The starting design was a 69-residue minibinder that laid three helices and their connecting loops against the preprotein translocase subunit SecB from Lactobacillus.

Target sequence: MAALEFKNYIVNDVSYIKNKYFDNSEKRINLRPVFNADFKIDKNNIQVKLNVLVGSLEDKKVPFKVECEIIGEFIYDEDQNDTEISKETIIKNNTVAILYPYVRQLIASITQQSNEYPTYILPTINVARVLEKQNKK

Starting binder: SKEEKLEKFVLNFLRSLIKKGLPKENILEAFKMIDKGVWAEKFGVSKKKAKKVFKKIEKKLKKMLKENQ

Folding the sequences together gives this model.
């Protein structure tokens, strides 16, 4: 039995906006995702808001702005943690590992449906470490 | 042993995802995204031994997913 139980997630926001100022002469397009997560822990009830932003409406070098925000619900069972690893360490690492594939799928789907640029696929990375650098909440 | 405790911890997490019924692709992706270095460190397992532990976990995970649990 694992100490962390995933209940469900919901989509809070998914948006795609074409950048009208994109310089169509650009030969290379570099899209770097920005990640943000917010962890609300109320005893055993855990809510995780994962937000991913790709692109910009202000940078002529990128063709669009896409944003995805989902909210995951989890239950933590202290009696199922037979390790010396803290509740907070388990939550911050394992919840994002569960939620990130859903965000990746949503962004891939919406960029594919725009039917203008190649599908954008979020990279497989150590998301918990990236989030620590970008957001310490 | 520390290696066995690390293996049990990671497998318990992965089994919980299978029990919840997450898509096979999501479970494989979650395994790729967990910070294996951090978990090895927290359990006191060397980098060399951790590589062997995670390779063993991956083999077990793929077998569990093929069995359509």
């Amino acid at each position: 039995m694992a100490a962390l139980e995933f209940k469900n997630y919901i989509v809070n926001d998914v948006s795609y906006i074409k950048n009208k100022y994109f310089d169509n002469s650009e030969k290379r397009i570099n899209l770097r995702p920005v990640f943000n997560a917010d962890f609300k822990i109320d005893k055993n009830n855990i809510q995780v808001k994962l937000n991913v932003l790709v692109g910009s409406l202000e940078d002529k070098k990128v063709p669009f702005k896409v944003e995805c925000e989902i909210i995951g619900e989890f239950i933590y069972d202290e009696d199922q943690n037979d390790t010396e690893i803290s509740k907070e360490t388990i939550i911050k690492n394992n919840t994002v590992a569960i939620l990130y594939p859903y965000v990746r799928q949503l962004i891939a789907s919406i960029t594919q449906q725009s039917n203008e640029y190649p599908t954008y696929i979020l990279p497989t990375i150590n998301v918990a470490r990236v989030l620590e650098k970008q957001n310490k909440k | 042993s520390k290696e066995e405790k690390l293996e049990k911890f990671v497998l318990n997490f992965l089994r919980s995802l299978i029990k919840k019924g997450l898509p096979k692709e999501n479970i494989l992706e979650a395994f790729k995204m967990i910070d294996k270095g951090v978990w090895a460190e927290k359990f006191g397992v060397s980098k060399k031994k951790a590589k062997k532990v995670f390779k063993k976990i991956e083999k077990k995970l793929k077998k569990m997913l093929k069995e359509n649990q």

The binder's first helix set Phe9, Phe13 and Leu17 against a largely nonpolar surface that included the target's Ile85, Ile90 and Ile98, and it also reached the target's N-terminal strand. The second helix lay across the target's Ala97, Tyr100 and Pro101, the following loop met its Asn126 and Arg129, and the third helix covered the area around its Ile85. These structures and every effect on binding were computed by a predictive model, not measured.

## Variant 1: F13Y

The binder's Phe13, in the first helix, rested against the target's Asn94 and Ile98. With tyrosine there, predicted binding was far weaker than for the starting design. Tyr13 hydrogen-bonded to the backbone of Asn94 but left Ile98, and the binder's Phe9 lost the target's Ile85. Accommodating the hydroxyl probably pulled the helix away from its nonpolar contacts.

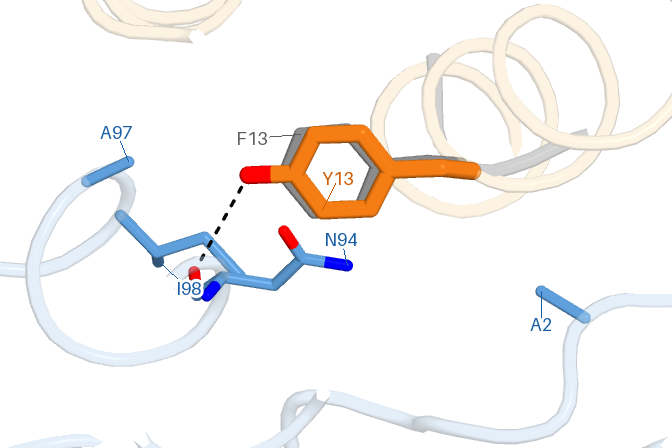
F13Y, with the old side chain in gray, the new one in orange, and target residues including Asn94 and Ile98 in blue. Throughout, dashed lines are the polar contacts of just the one model drawn; the description keeps to bonds found in a majority of the models.

## Variant 2: F9Y

This change added a hydroxyl to the binder's Phe9, which sat among the target's Thr83, Ile85 and Ile90. The variant was predicted to bind worse. Tyr9 gained a hydrogen bond to the target's Asn94 and gave up Ile85, suggesting that a polar contact was poor compensation for hydrophobic packing here.

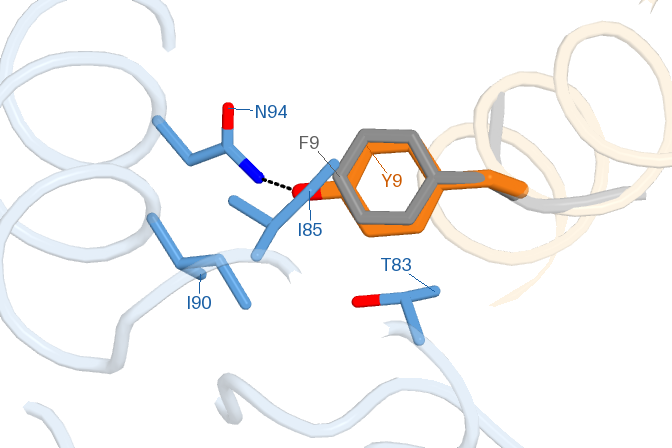
F9Y beside the target's Thr83, Ile85, Ile90 and Asn94.

## Variant 3: N12Q, N26A, I34K

The binder's Asn12 touched the target's Met1 and Ala2, while Asn26 in the second helix met the target's Pro101 and hydrogen-bonded to Gln105. Ile34, in a binder loop, grazed the target's Asn94 and Ala97. Changing all three gave a far poorer predicted binder. It could not be placed reliably on the target, so no contacts were available to explain the loss or assign it to one change.

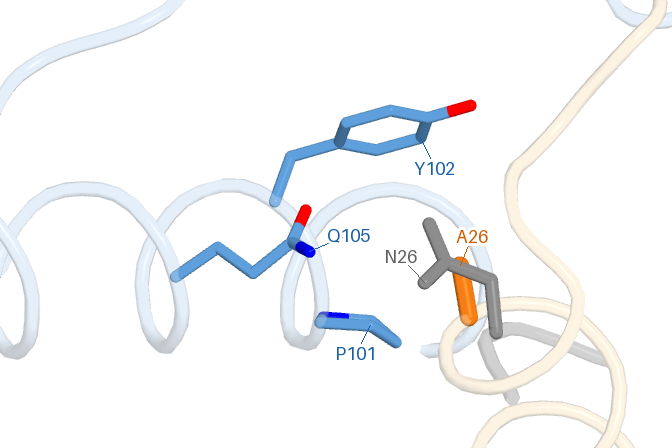
N26A with the target's Pro101, Tyr102 and Gln105.

## Variant 4: F9L, K20R, L22I

Along with Phe9, in its pocket by the target's Ile85, this variant replaced the binder's Lys20 and Leu22. Both leaned on the target's Phe6, and Lys20 also touched the target's Lys7 and bonded to its backbone. Predicted binding was weaker. Leu9 did not reach Ile85, whereas Arg20 and Ile22 both kept Phe6, and Arg20 retained the backbone bond and added one to the target's Asn8. The smaller side chain at position 9 was a plausible cause, though it was not tested alone.

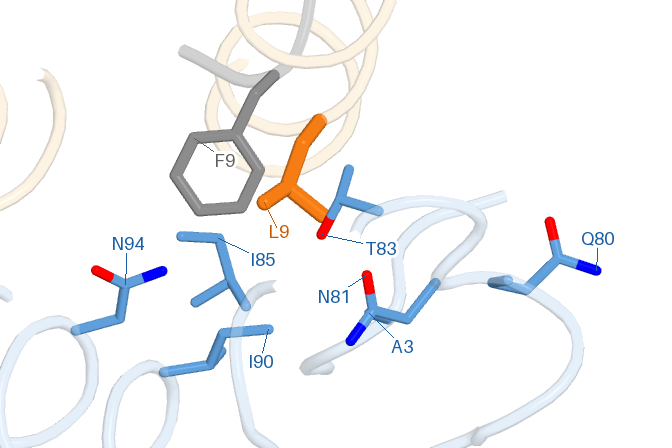
F9L amid target residues including Thr83, Ile85 and Ile90.

## Variant 5: M33V

Met33, at the end of the binder's second helix, lay against the target's Ala97, Tyr100 and Val127. The valine variant was predicted to bind better and became the running best. Val33 kept Ala97 and Tyr100 and traded Val127 for Ile125, while the backbone of the binder's Asp35 gained a hydrogen bond to the target's Asn93. A compact hydrophobic residue may have let this end of the helix settle closer.

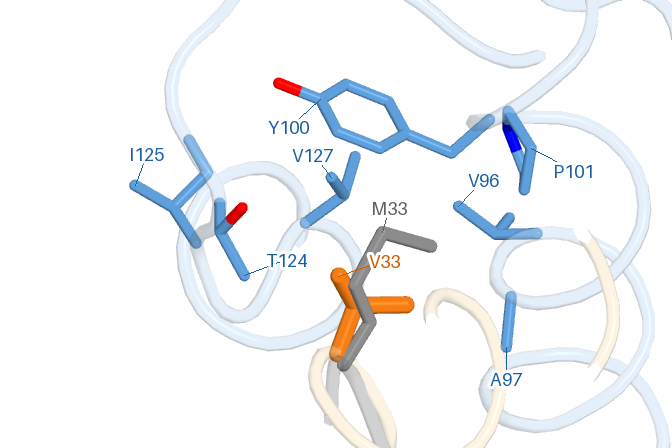
M33V among target residues including Ala97, Tyr100, Ile125 and Val127.

## Variant 6: K20S

With M33V carried forward, serine replaced the binder's Lys20, which had stretched along the target's Phe6 and Lys7. This variant was predicted to bind more weakly than the running best. Ser20 only brushed Phe6 and made no bond to the Lys7 backbone, probably because it was too short to span the gap.

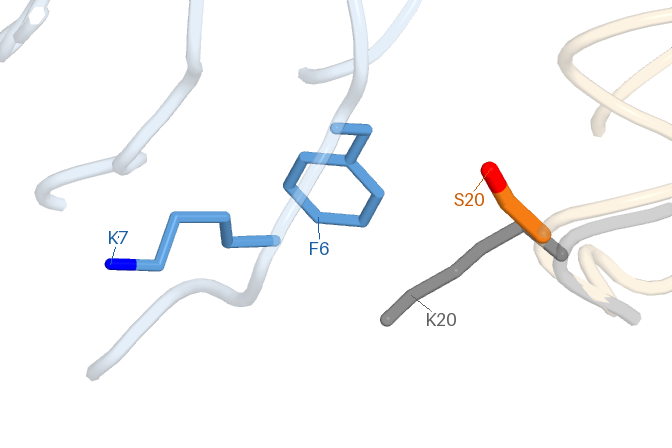
K20S next to the target's Phe6 and Lys7.

## Variant 7: K42E

Lys42 in the binder's third helix touched the target's Ile85. Reversing its charge left predicted binding about the same, and the change was not kept. Glu42 touched Ile85 too, so that contact seemed to depend on the side chain's carbon stem more than its charge.

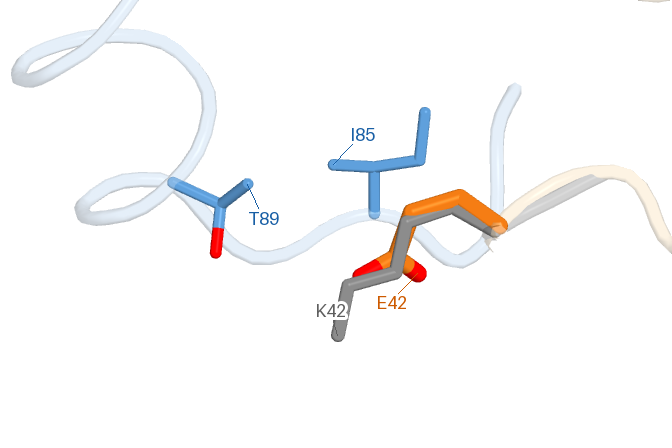
K42E near the target's Ile85 and Thr89.

## Variant 8: P23R

Pro23, in the loop after the binder's first helix, made only glancing contact with the target's Tyr102. Arginine there made a poorer predicted binder. Arg23 found no lasting partner, and the bond between the binder's Asp35 backbone and the target's Asn93 disappeared. Proline may have helped shape the loop, but the local contacts did not explain the result.

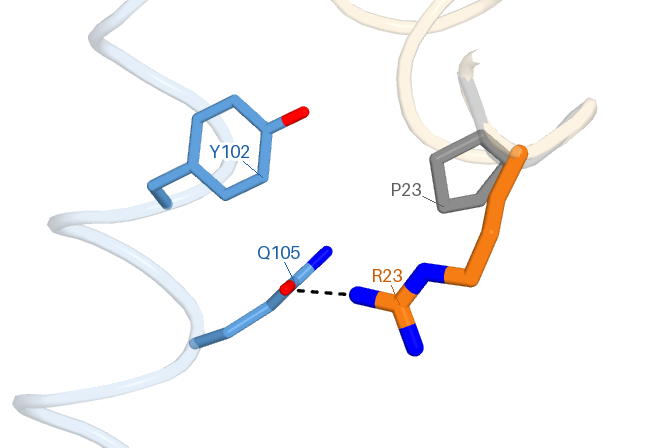
P23R with the target's Tyr102 and Gln105.

## Variant 9: N12H, E29K, V38K

The binder's Asn12 lay by the target's Met1 and Ala2, and its Val38 skimmed the target's Thr89 and Arg129. Glu29, in the binder's second helix, touched the target's Pro101 and formed a salt bridge with Arg104. Together, the three changes made predicted binding much weaker, and no dependable binding arrangement emerged. Repulsion between Lys29 and Arg104, or between Lys38 and Arg129, could have contributed, but the effects could not be separated.

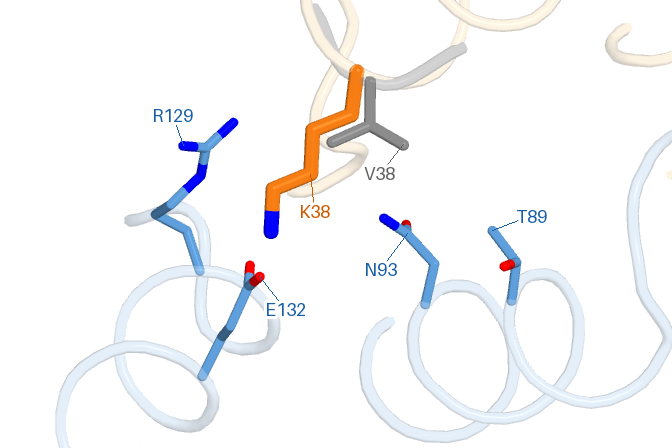
V38K, overlaid on the earlier design's pose, with the target's Thr89, Asn93, Arg129 and Glu132.

## Variant 10: K8N

Lys8 in the binder's first helix formed a salt bridge with the target's Asp82. The asparagine variant was predicted to bind about as well, leaving the running best in place. The new side chain had no stable target contact, and the binder's Asp35 lost its backbone bond to the target's Asn93. Neither interaction seemed essential, perhaps because water could satisfy these polar groups nearly as well.

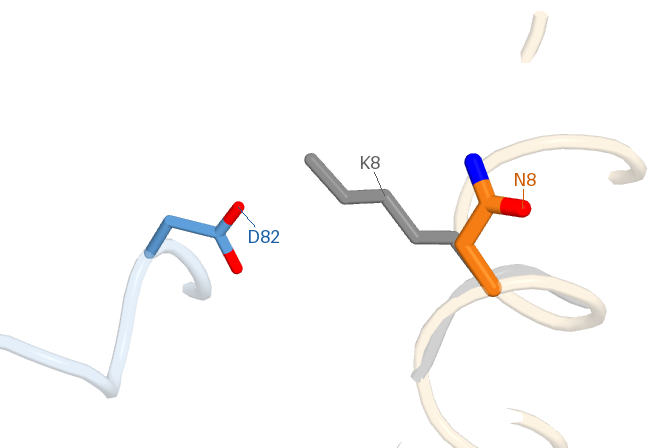
K8N opposite the target's Asp82.

## Variant 11: N12V, F13L, L22A

Before these changes, the binder's Asn12 contacted the target's Met1 and Ala2, Phe13 its Asn94 and Ile98, and Leu22 its Phe6. The combination was predicted to bind worse. Val12 kept only Ala2, Leu13 kept only Asn94, and Ala22 lost Phe6, although the binder's Leu17 picked it up. Reduced hydrophobic coverage was a likely reason, with no single change shown to be responsible.

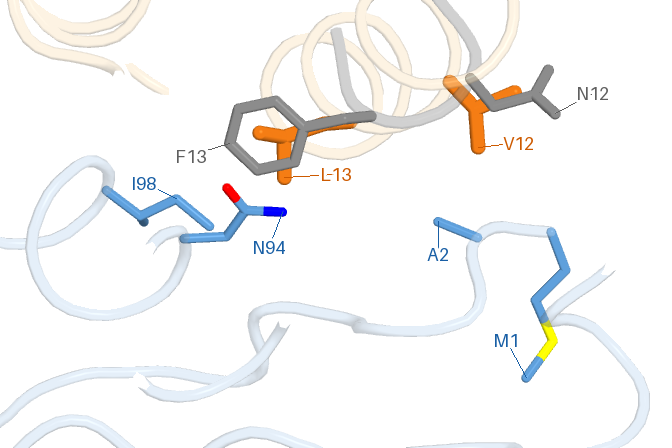
F13L and N12V beside the target's Met1, Ala2, Asn94 and Ile98.

## Variant 12: K20Y

Here an aromatic ring replaced the binder's Lys20 alongside the target's Phe6 and Lys7. Predicted binding weakened. Tyr20 touched both residues but lacked the hydrogen bond to the Lys7 backbone. Taken with K20S, this suggested that the position benefited from both length and a well-placed donor at the tip.

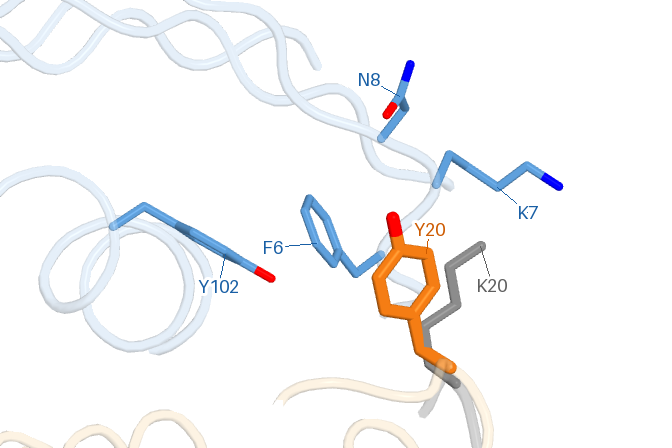
K20Y with the target's Phe6, Lys7, Asn8 and Tyr102.

## Variant 13: P23F, A30Y, D35H

The binder's Pro23 lay at the edge of the target's Tyr102, and its Ala30 faced the target's Ala97. Asp35, in the binder's second loop, hydrogen-bonded to the target's Asn93 and Asn126 and paired with Arg129. This variant was predicted to bind far more weakly. Tyr30 still met Ala97, but neither Phe23 nor His35 held on to the target, and the binder's first helix shed contacts. Losing the aspartate's polar network and crowding position 30 were both plausible causes.

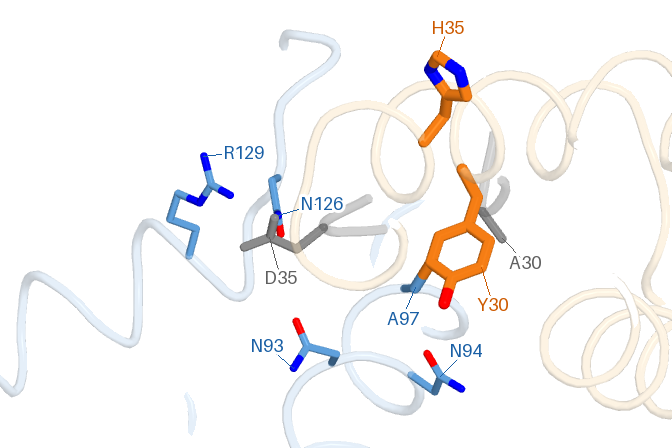
A30Y and D35H with target residues including Asn93, Ala97, Asn126 and Arg129.

## Variant 14: V33N

The binder's Val33, nestled against the target's Ala97, Tyr100 and Ile125, became a polar residue of similar size. The result was a poorer predicted binder. Asn33 bonded to the backbone of Ile125 but lost valine's packing, and the binder's Ala30 came away from Ala97. The site appeared to prefer a nonpolar occupant.

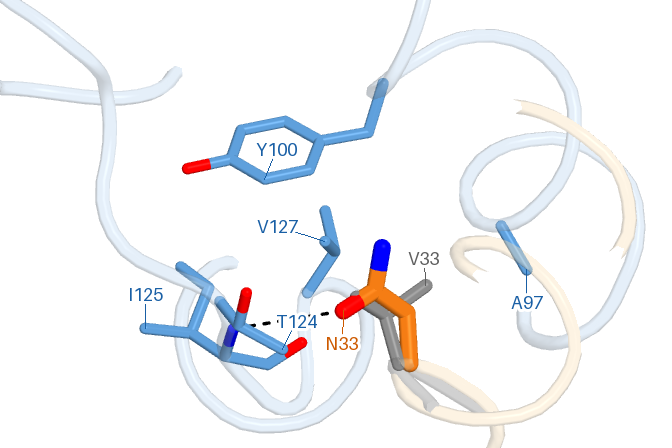
V33N among target residues including Ala97, Tyr100 and Ile125.

## Variant 15: E29L

Leucine replaced the binder's Glu29, which touched the target's Pro101 and was paired with Arg104. This variant was predicted to bind more tightly, so E29L joined M33V in the running best. Leu29 fitted against the target's Tyr100, Pro101, Arg104 and Thr124. Covering the nonpolar parts of these residues was probably worth more than the salt bridge, since charged groups pay a price for shedding water.

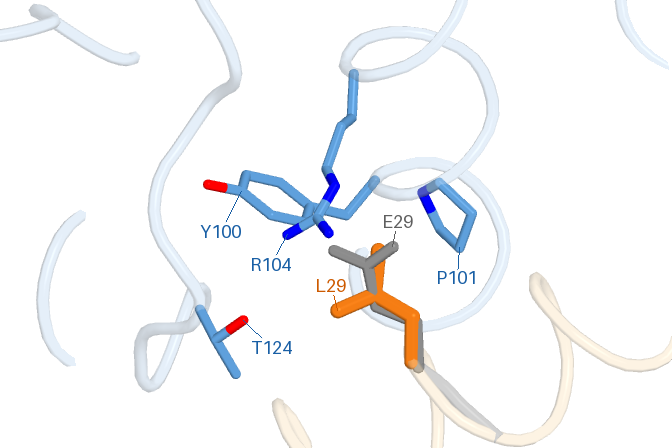
E29L against the target's Tyr100, Pro101, Arg104 and Thr124.

## Variant 16: F9A

This change removed the ring of the binder's Phe9 from between the target's Thr83, Ile85 and Ile90. Predicted binding was much weaker. Ala9 scarcely reached Thr83, and the binder's neighboring Lys8 and Asn12 lost their target contacts. Tyrosine, leucine and alanine had each missed Ile85, which pointed to phenylalanine as an anchor for the first helix.

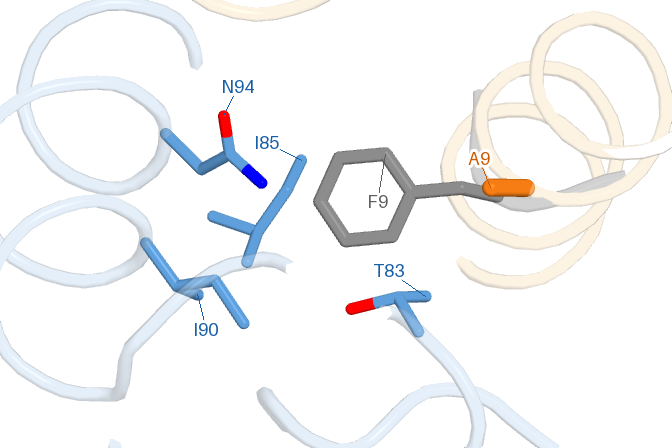
F9A with the target's Thr83, Ile85, Ile90 and Asn94.

## Variant 17: K24S, K42E, F43I

The binder's Lys24 had no persistent target contact. In its third helix, Lys42 touched the target's Ile85, and Phe43 touched both that residue and Thr83. With all three changed, predicted binding was stronger, and the set was carried forward.

Ser24 stayed clear of the target, and Ile43 kept the same partners. Glu42 now lay against the target's Ile85 and Thr89, hydrogen-bonding to Thr89 and the Ser86 backbone, while the binder's Lys5 gained a salt bridge to the target's Glu84. K42E alone had made little difference in an earlier background, so the smaller Ile43 may have let the helix reseat, but no single change could be credited.

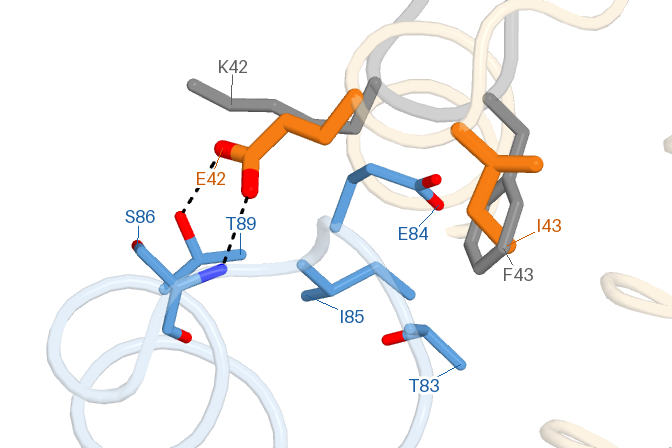
K42E and F43I beside the target's Thr83, Glu84, Ile85, Ser86 and Thr89.

## Variant 18: V33W

The binder's Val33 was by now surrounded by the target's Ala97, Tyr100, Thr124, Ile125 and Val127, and shared a main-chain hydrogen bond with Val127. Tryptophan there gave a far poorer predicted binder. Trp33 shifted toward the target's Pro101 and Arg104, losing Ala97, Ile125 and Val127, and the binder's Leu29 lost Arg104. The ring was probably too large for valine's niche and intruded on leucine's.

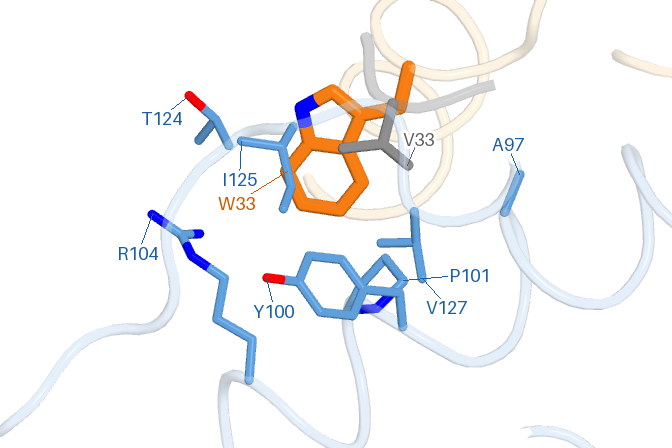
V33W among target residues including Tyr100, Pro101, Arg104 and Val127.

## The resulting design

The best design overall was variant 17, carrying K24S, E29L, M33V, K42E and F43I. It was predicted to bind far better than the start, with a confidently modelled interface.

Final binder: SKEEKLEKFVLNFLRSLIKKGLPSENILLAFKVIDKGVWAEEIGVSKKKAKKVFKKIEKKLKKMLKENQ

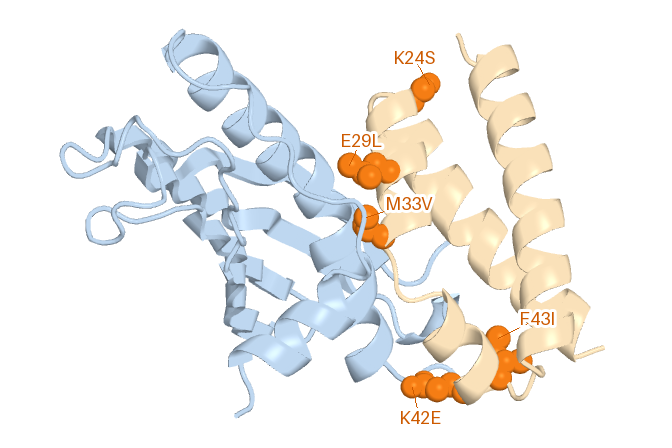
The final complex, with the target in pale blue, the binder in pale orange and the side chains that differ from the start as orange spheres.

The predictions favored a binder with closely fitted hydrophobic side chains: phenylalanine at position 9 against the target's Ile85 and Ile90, phenylalanine at 13 against its Ile98, leucine at 29 by its Pro101 and Arg104, and a compact valine at 33 by its Ala97 and Tyr100. Around these, they favored Lys20 on the binder reaching the target's Lys7 backbone. Acidic binder residues at 35, facing the target's Arg129, and at 42, facing its Ser86 and Thr89, also appeared suitable, as did isoleucine at 43, though that support came only from combined changes.

The predictions argued against adding hydroxyls to the binder's two anchoring rings or shrinking them, placing a polar or very bulky residue at 33, swapping Lys20 for serine or tyrosine, and replacing Pro23 with arginine. New lysines near the target's arginines were suspect, though never isolated. At binder positions 9, 13 and 33, a hydrogen bond gained at the expense of nonpolar packing came with weaker predicted binding.